Side-chain substitutions in a nanobody designed against a Frankia protein

The target was a putative acyl carrier protein from Frankia: MTTDADILRQITEIVARELAVPAESLAADTDLRAIEGADSVRLLRVVARVEQTWDVELDDEDVFTVSSVSELAAVVGTALQVKAA

The starting nanobody, numbered sequentially along its chain, was: EVKLVESGGGLVQPGGSLRLSCAASGGTGTVLLSGWYRQTPGKQRDLVADIWANGGIKYGDSVKGRFTISRDNTKNTVYLQMNSLKPEDTAVYYCARLYRIYRGGRRLITDYWGQGTQVTVSS

Modelled complex:
């Protein structure tokens, strides 16, 4: 069972890799769309990697609006609960 | 499969204007993002402008106020109006689209890129 803390940590690592920023520069509430050098293609690649990592399909509306590691982790957690049901 | 064709590049004097077009054909799926990027030799790709399916728009800092992205969904085409062009805008401009597609019973995000069009701003 993946815990919320594990999801948050792994998403932070995915974001750091895809946006080419140090993981330690990311807080749970850092605005991912405001990071210098970030672009929407890289953000969508983060989403794609997240969907692959947890084998979930996120709603497009959530993809359009999510802006932080914590928001993305919450969306993943919700998707996992739906999948398990 | 999706094909992206850029047009509208060329040589222009400083202060001039160009309008780029990116027409998409083929393929199925839902467009999540359309955008324009540029690259000069030896440098990483820079964001110029993008537009999300929900209408959200972002511009690169160096083009703010001078460039405008727009789209015509009936023609499956995205445009970039470039005004007040400067020599630093000289680059190959690429359009990109990110789609949610359906493959093997799953929905996936994939990206498609055009071949690039040269924009040169020089006297």
């Amino acid at each position: 069972m993946t815990t919320d803390a594990d999801i948050l940590r792994q998403i932070t690592e995915i974001v750091a890799r895809e946006l080419a920023v140090p993981a330690e520069s990311l807080a749970a509430d850092t605005d991912l769309r405001a990071i210098e050098g970030a672009d929407s293609v890289r953000l969508l690649r983060v989403v794609a990697r997240v969907e692959q990592t947890w084998d979930v399909e996120l709603d497009d509306e959530d993809v359009f609006t999510v802006s932080s590691v914590s928001e993305l982790a919450a969306v993943v957690g919700t998707a996992l609960q739906v999948k398990a049901a | 499969e999706v094909k992206l064709v850029e047009s509208g590049g060329g040589l222009v004097q400083p202060g001039g204007s160009l309008r780029l077009s990116c027409a998409a054909s083929g393929g199925t799926g839902t467009v999540l993002l359309s955008g324009w990027y540029r690259q000069t030799p030896g440098k990483q790709r820079d964001l110029v402008a993008d537009i999300w399916a929900n209408g959200g728009i972002k511009y690169g800092d160096s083009v703010k106020g001078r460039f405008t992205i727009s789209r015509d969904n009936t023609k499956n085409t995205v445009y970039l109006q470039m005004n007040s062009l400067k020599p630093e805008d000289t680059a190959v401009y690429y359009c990109a689209r990110l789609y949610r597609i359906y493959r093997g019973g799953r929905r996936l995000i994939t990206d498609y890129w055009g071949q690039g069009t040269q924009v040169t701003v020089s006297s």

All structures and effects described here were predicted, and none rests on a binding measurement.

The first mutant changed N to M at position 54 in CDR2 and was predicted to perform worse than the starting design, which remained the current lead. Methionine lay against target F64, as asparagine had, but the binder's neighbouring A53 lost contact with that ring. The longer side chain may have disturbed the local fit.

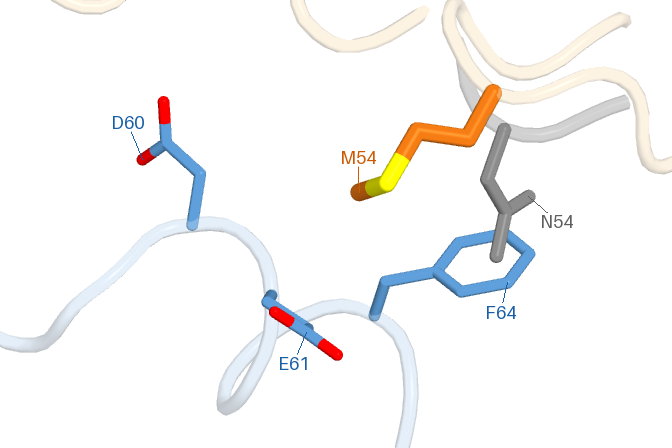
N to M at position 54, with the old side chain in gray, the new one in orange and target D60, E61 and F64 in blue. In every panel, a dashed line is a polar contact in that particular model; the text goes by what most predictions agree on, which may be fewer bonds.

For A to Y at position 53, the prediction was, in a word, neutral, and alanine stayed. Alanine had touched target F64, whereas tyrosine rested on target D60 and hydrogen-bonded to E61. Losses elsewhere, including the contact between binder L32 and target F64, may have offset these gains.

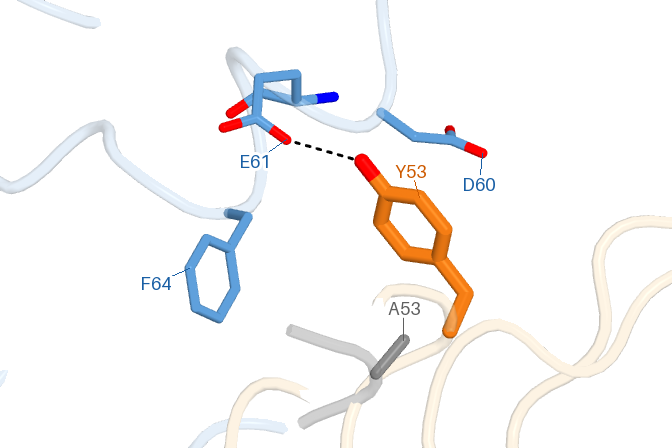
A to Y at position 53, beside target D60, E61 and F64.

Compared with the current lead, the binder carrying L to V at position 98 in CDR3 showed a large gain in predicted affinity and took its place. Both side chains met target V41 and L44, while binder I109 now reached target A48 and binder D111 reached target V41. The shorter valine may have let the nanobody settle better against this hydrophobic helix face.

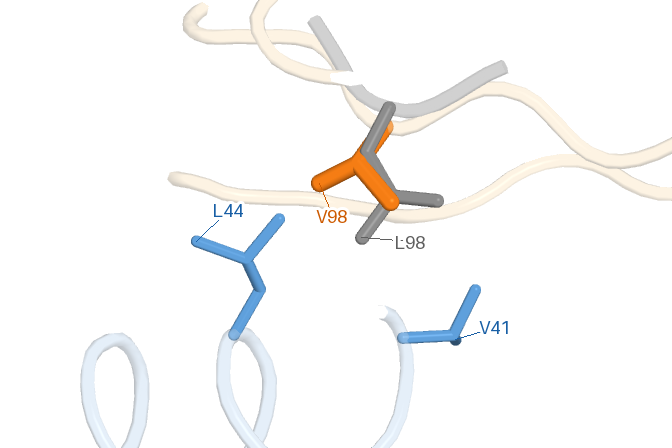
L to V at position 98, with target V41 and L44.

With V to I at position 98, the modelled complex was likely far looser, so valine was retained. Isoleucine still touched target V41 and L44, but the salt bridge from binder R45 to target D39 disappeared, as did the hydrogen bond from binder K58 to the backbone of target R33. Even an extra methylene group seemed enough to shift the fit.

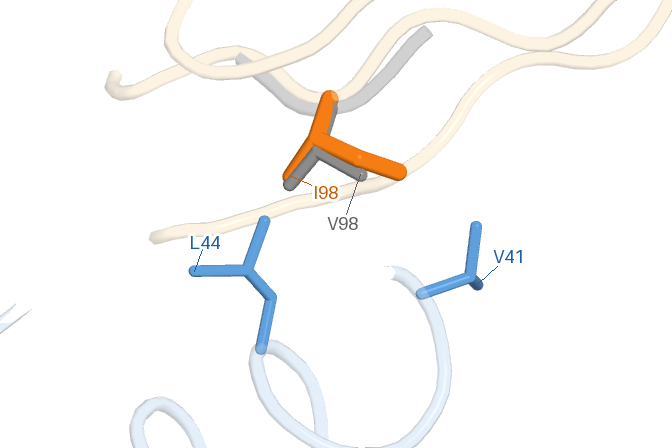
V to I at position 98, with target V41 and L44.

The mutant with R to S at position 107 in CDR3 was predicted to bind better and became the current lead. Serine gave up arginine's salt bridge to target E57 but stayed against that loop residue. Binder R100 and Y102 now also contacted E57, the tyrosine through a hydrogen bond, suggesting that the small side chain made room for its neighbours.

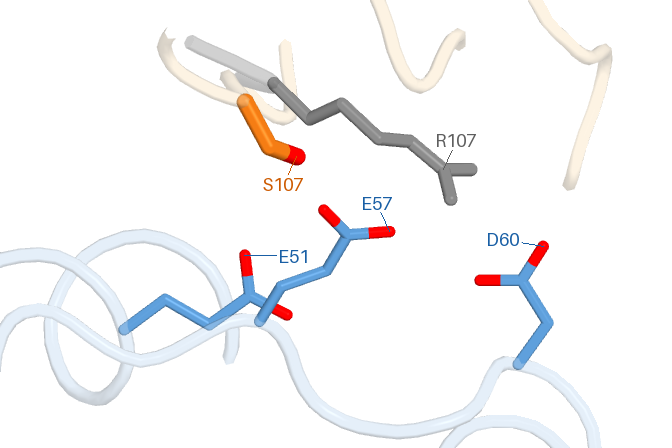
R to S at position 107, near target E51, E57 and D60.

The substitution of A to M at position 53 was predicted to perform on par with the current lead and was not adopted. Methionine preserved the contact with target F64 and extended to D60. As with tyrosine, a longer reach from this position brought no evident benefit.

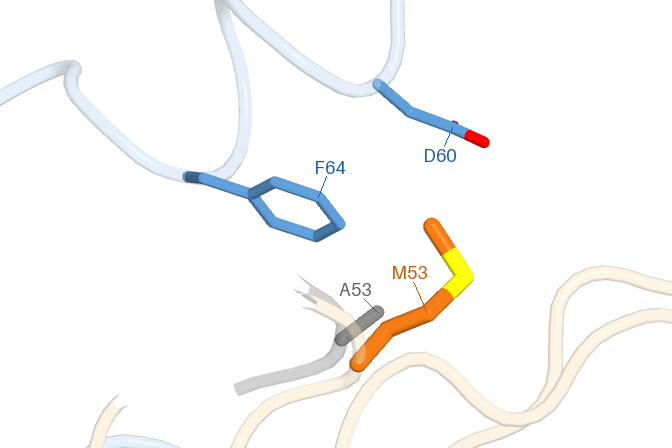
A to M at position 53, beside target D60 and F64.

The computed effect of D to E at position 111 in CDR3 was best summed up as neutral, and aspartate remained. Either acid formed a salt bridge with target R45. Glutamate lost the contact with target V41, while binder W52 gained a hydrogen bond to target S40.

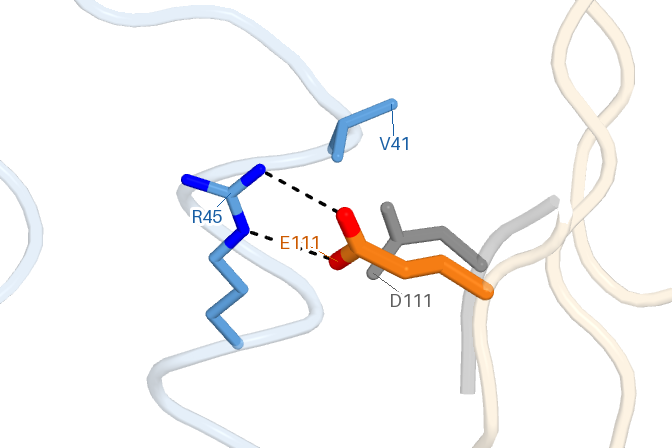
D to E at position 111, with target V41 and R45.

Relative to the current lead, the binder with L to K at position 32 in CDR1 showed a large loss of predicted affinity and was set aside. Leucine had lain against target L44, D60 and F64, whereas lysine offered only a salt bridge to D60. Binder R100 meanwhile lost its own bridge to D60 and its hydrogen bond to the backbone of target L58. The new charge apparently sacrificed hydrophobic packing and competed with an existing partner.

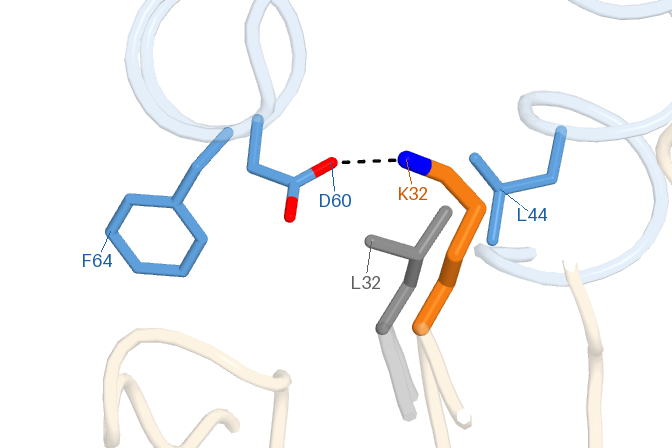
L to K at position 32, among target L44, D60 and F64.

The complex bearing L to A at position 33 in CDR1 was predicted to be tighter, and this mutant became the current lead. Leucine had pressed against target S40, V41 and L44, while alanine only grazed S40 and L44. In exchange, the binder's framework residues Y37 and L47 gained a hydrogen bond and a packing contact, respectively, with target D39, and binder D50 bonded to the backbone of target S40. Removing bulk probably allowed a closer approach.

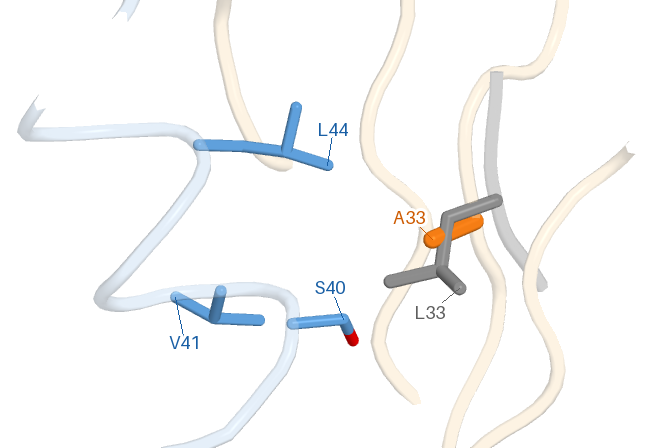
L to A at position 33, facing target S40, V41 and L44.

The mutant with L to D at position 32 was dropped, as it was expected to bind far worse. Aspartate still touched target L44 and F64 but placed a negative charge near target D60, and binder R100, Y102 and S107 lost interactions with target E57. Charge repulsion and the cost of burying a carboxylate were plausible causes.

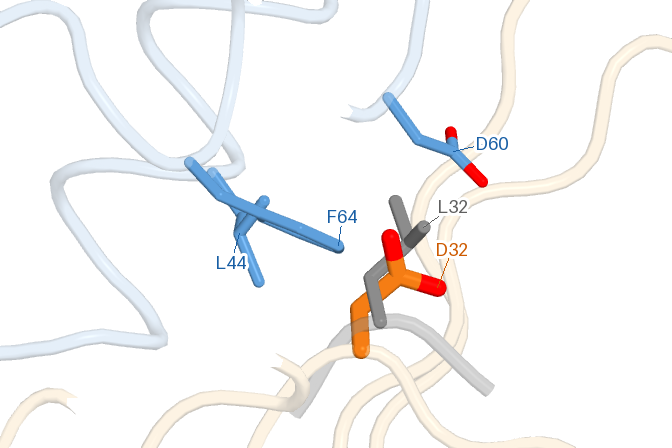
L to D at position 32, among target L44, D60 and F64.

The substitution of R to G at position 100 in CDR3 performed far worse than the current lead in the predictions and was rejected. Arginine had formed salt bridges with target E51 and D60, lain along E57 and hydrogen-bonded to the backbone of L58. Glycine made no lasting contact, and binder Y102 and R106 lost their holds on target E57 and D55, so arginine may also have organised the surrounding loop.

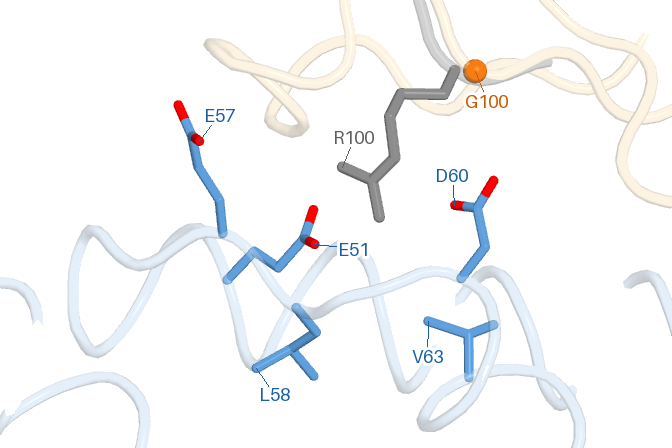
R to G at position 100, with target E51, E57, L58, D60 and V63.

Tried again with alanine now at position 33, D to E at position 111 was, in short, neutral for predicted binding and was not kept. The salt bridge to target R45 again survived while the contact with target V41 was lost, suggesting that side-chain length mattered little between these acids.

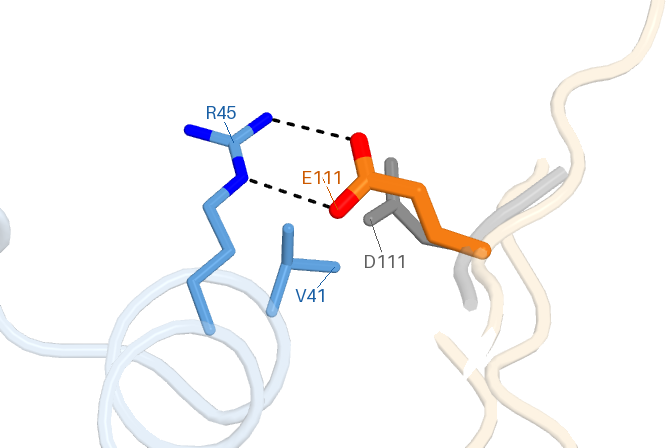
D to E at position 111, beside target V41 and R45.

In comparison with the current lead, the binder carrying R to E at position 106 in CDR3 showed essentially no change in predicted affinity, and arginine stayed. The salt bridge to target D55 vanished and glutamate found no stable partner. That bridge seemed to contribute little, as is common for ion pairs exposed to water.

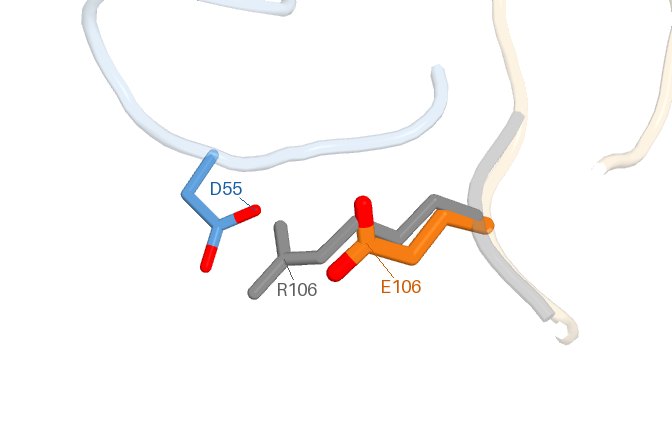
R to E at position 106, near target D55.

With K to N at position 58 in CDR2, the modelled complex was likely neither tighter nor looser, and the current lead stood. Lysine had hydrogen-bonded to the backbones of target R33 and A38, whereas the shorter asparagine made no persistent contact. Those bonds appeared dispensable in this background.

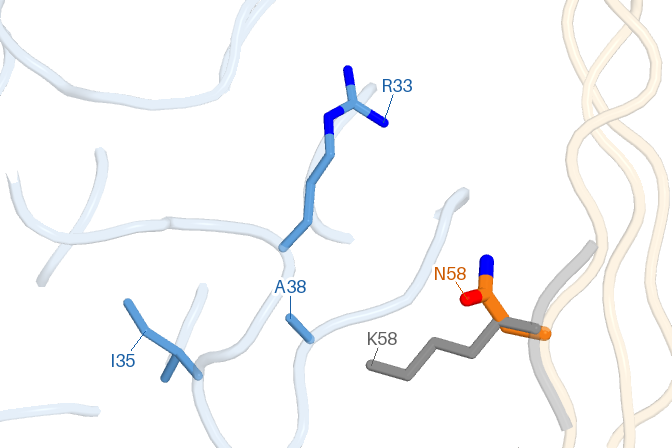
K to N at position 58, near target R33, I35 and A38.

The mutant with A to F at position 33 was discarded, with weaker predicted binding. Phenylalanine restored the packing against target S40, V41 and L44 that alanine largely lacked. However, target D39 lost its hydrogen bond from binder Y37 and its contact with binder L47, and binder L32 parted from target L44. Like leucine, the ring probably held neighbouring residues away.

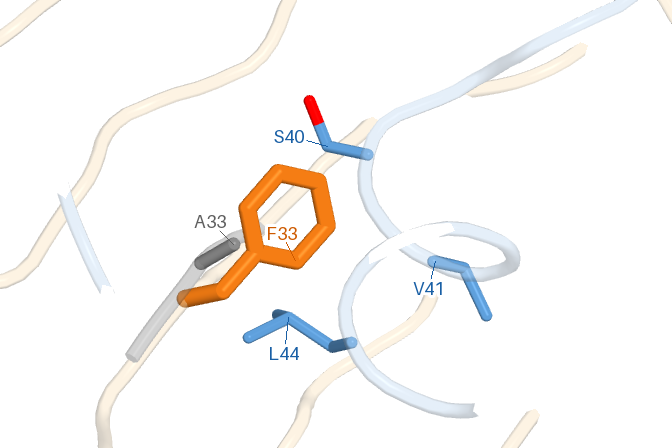
A to F at position 33, facing target S40, V41 and L44.

The substitution of R to Y at position 100 was predicted to perform far worse than the current lead and was not carried forward. Tyrosine hydrogen-bonded to target E51 and the L58 backbone and rested against E51, D60 and V63. It could not replace arginine's salt bridges, however, and binder Y102 lost contact with target E57. Together with the glycine result, this pointed to a need for positive charge at this acidic patch.

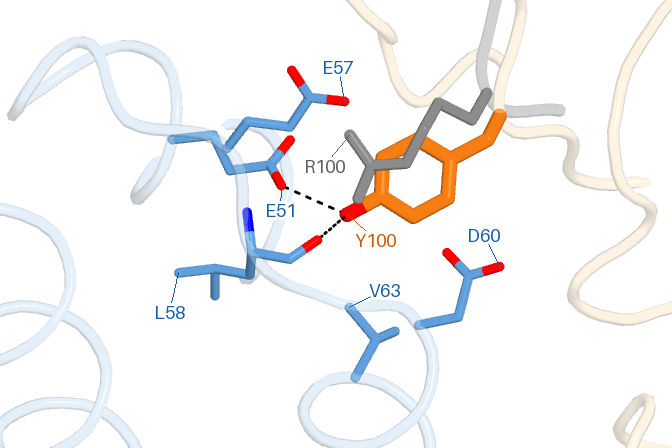
R to Y at position 100, with target E51, E57, L58, D60 and V63.

Set against the current lead, the binder with V to F at position 98 showed a large loss of computed affinity, and valine was kept. The ring reached target S40 as well as V41 and L44, but binder Y37 switched its hydrogen bonding from target D39 to S40 and the V41 backbone, and binder D111 drew away from V41. As with leucine and isoleucine, the side chain seemed too large for the space.

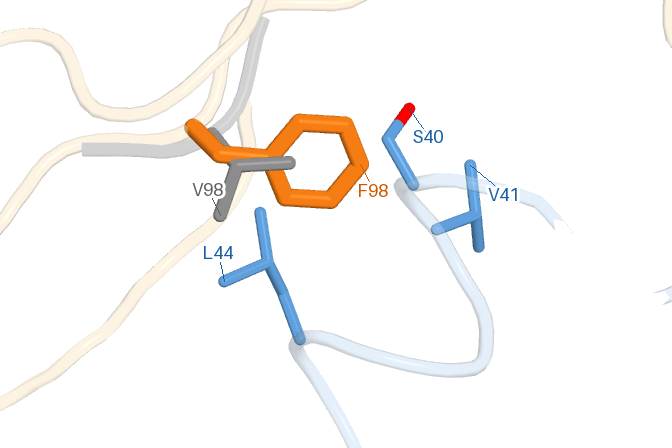
V to F at position 98, with target S40, V41 and L44.

The best design overall combined L to A at position 33, L to V at position 98 and R to S at position 107. It was predicted to bind far better than the starting design, and its interface was modelled with confidence.

Its sequence was: EVKLVESGGGLVQPGGSLRLSCAASGGTGTVLASGWYRQTPGKQRDLVADIWANGGIKYGDSVKGRFTISRDNTKNTVYLQMNSLKPEDTAVYYCARVYRIYRGGRSLITDYWGQGTQVTVSS

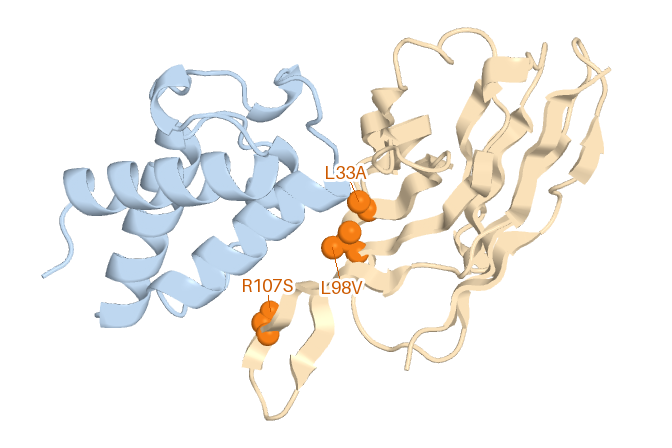
The whole final complex, with the target in pale blue, the binder in pale orange and the side chains that differ from the start as orange spheres.

Taken together, the predictions favoured compact nonpolar side chains opposite the target helix bearing S40, V41 and L44, namely alanine at binder position 33 and valine at 98. They also favoured leucine at 32 against target L44 and F64, arginine at 100 between target E51 and D60, and serine over arginine at 107, where it seemed to let binder Y102 reach target E57. Binder Y37, L47, D50, W52, I109 and W113 also lined the modelled interface, although none was varied.

The substitutions tried at binder positions 53, 58, 106 and 111 made little predicted difference. The predictions argued against added bulk at 33 or 98, a charge of either sign at 32, loss of the arginine at 100 and methionine in place of asparagine at 54.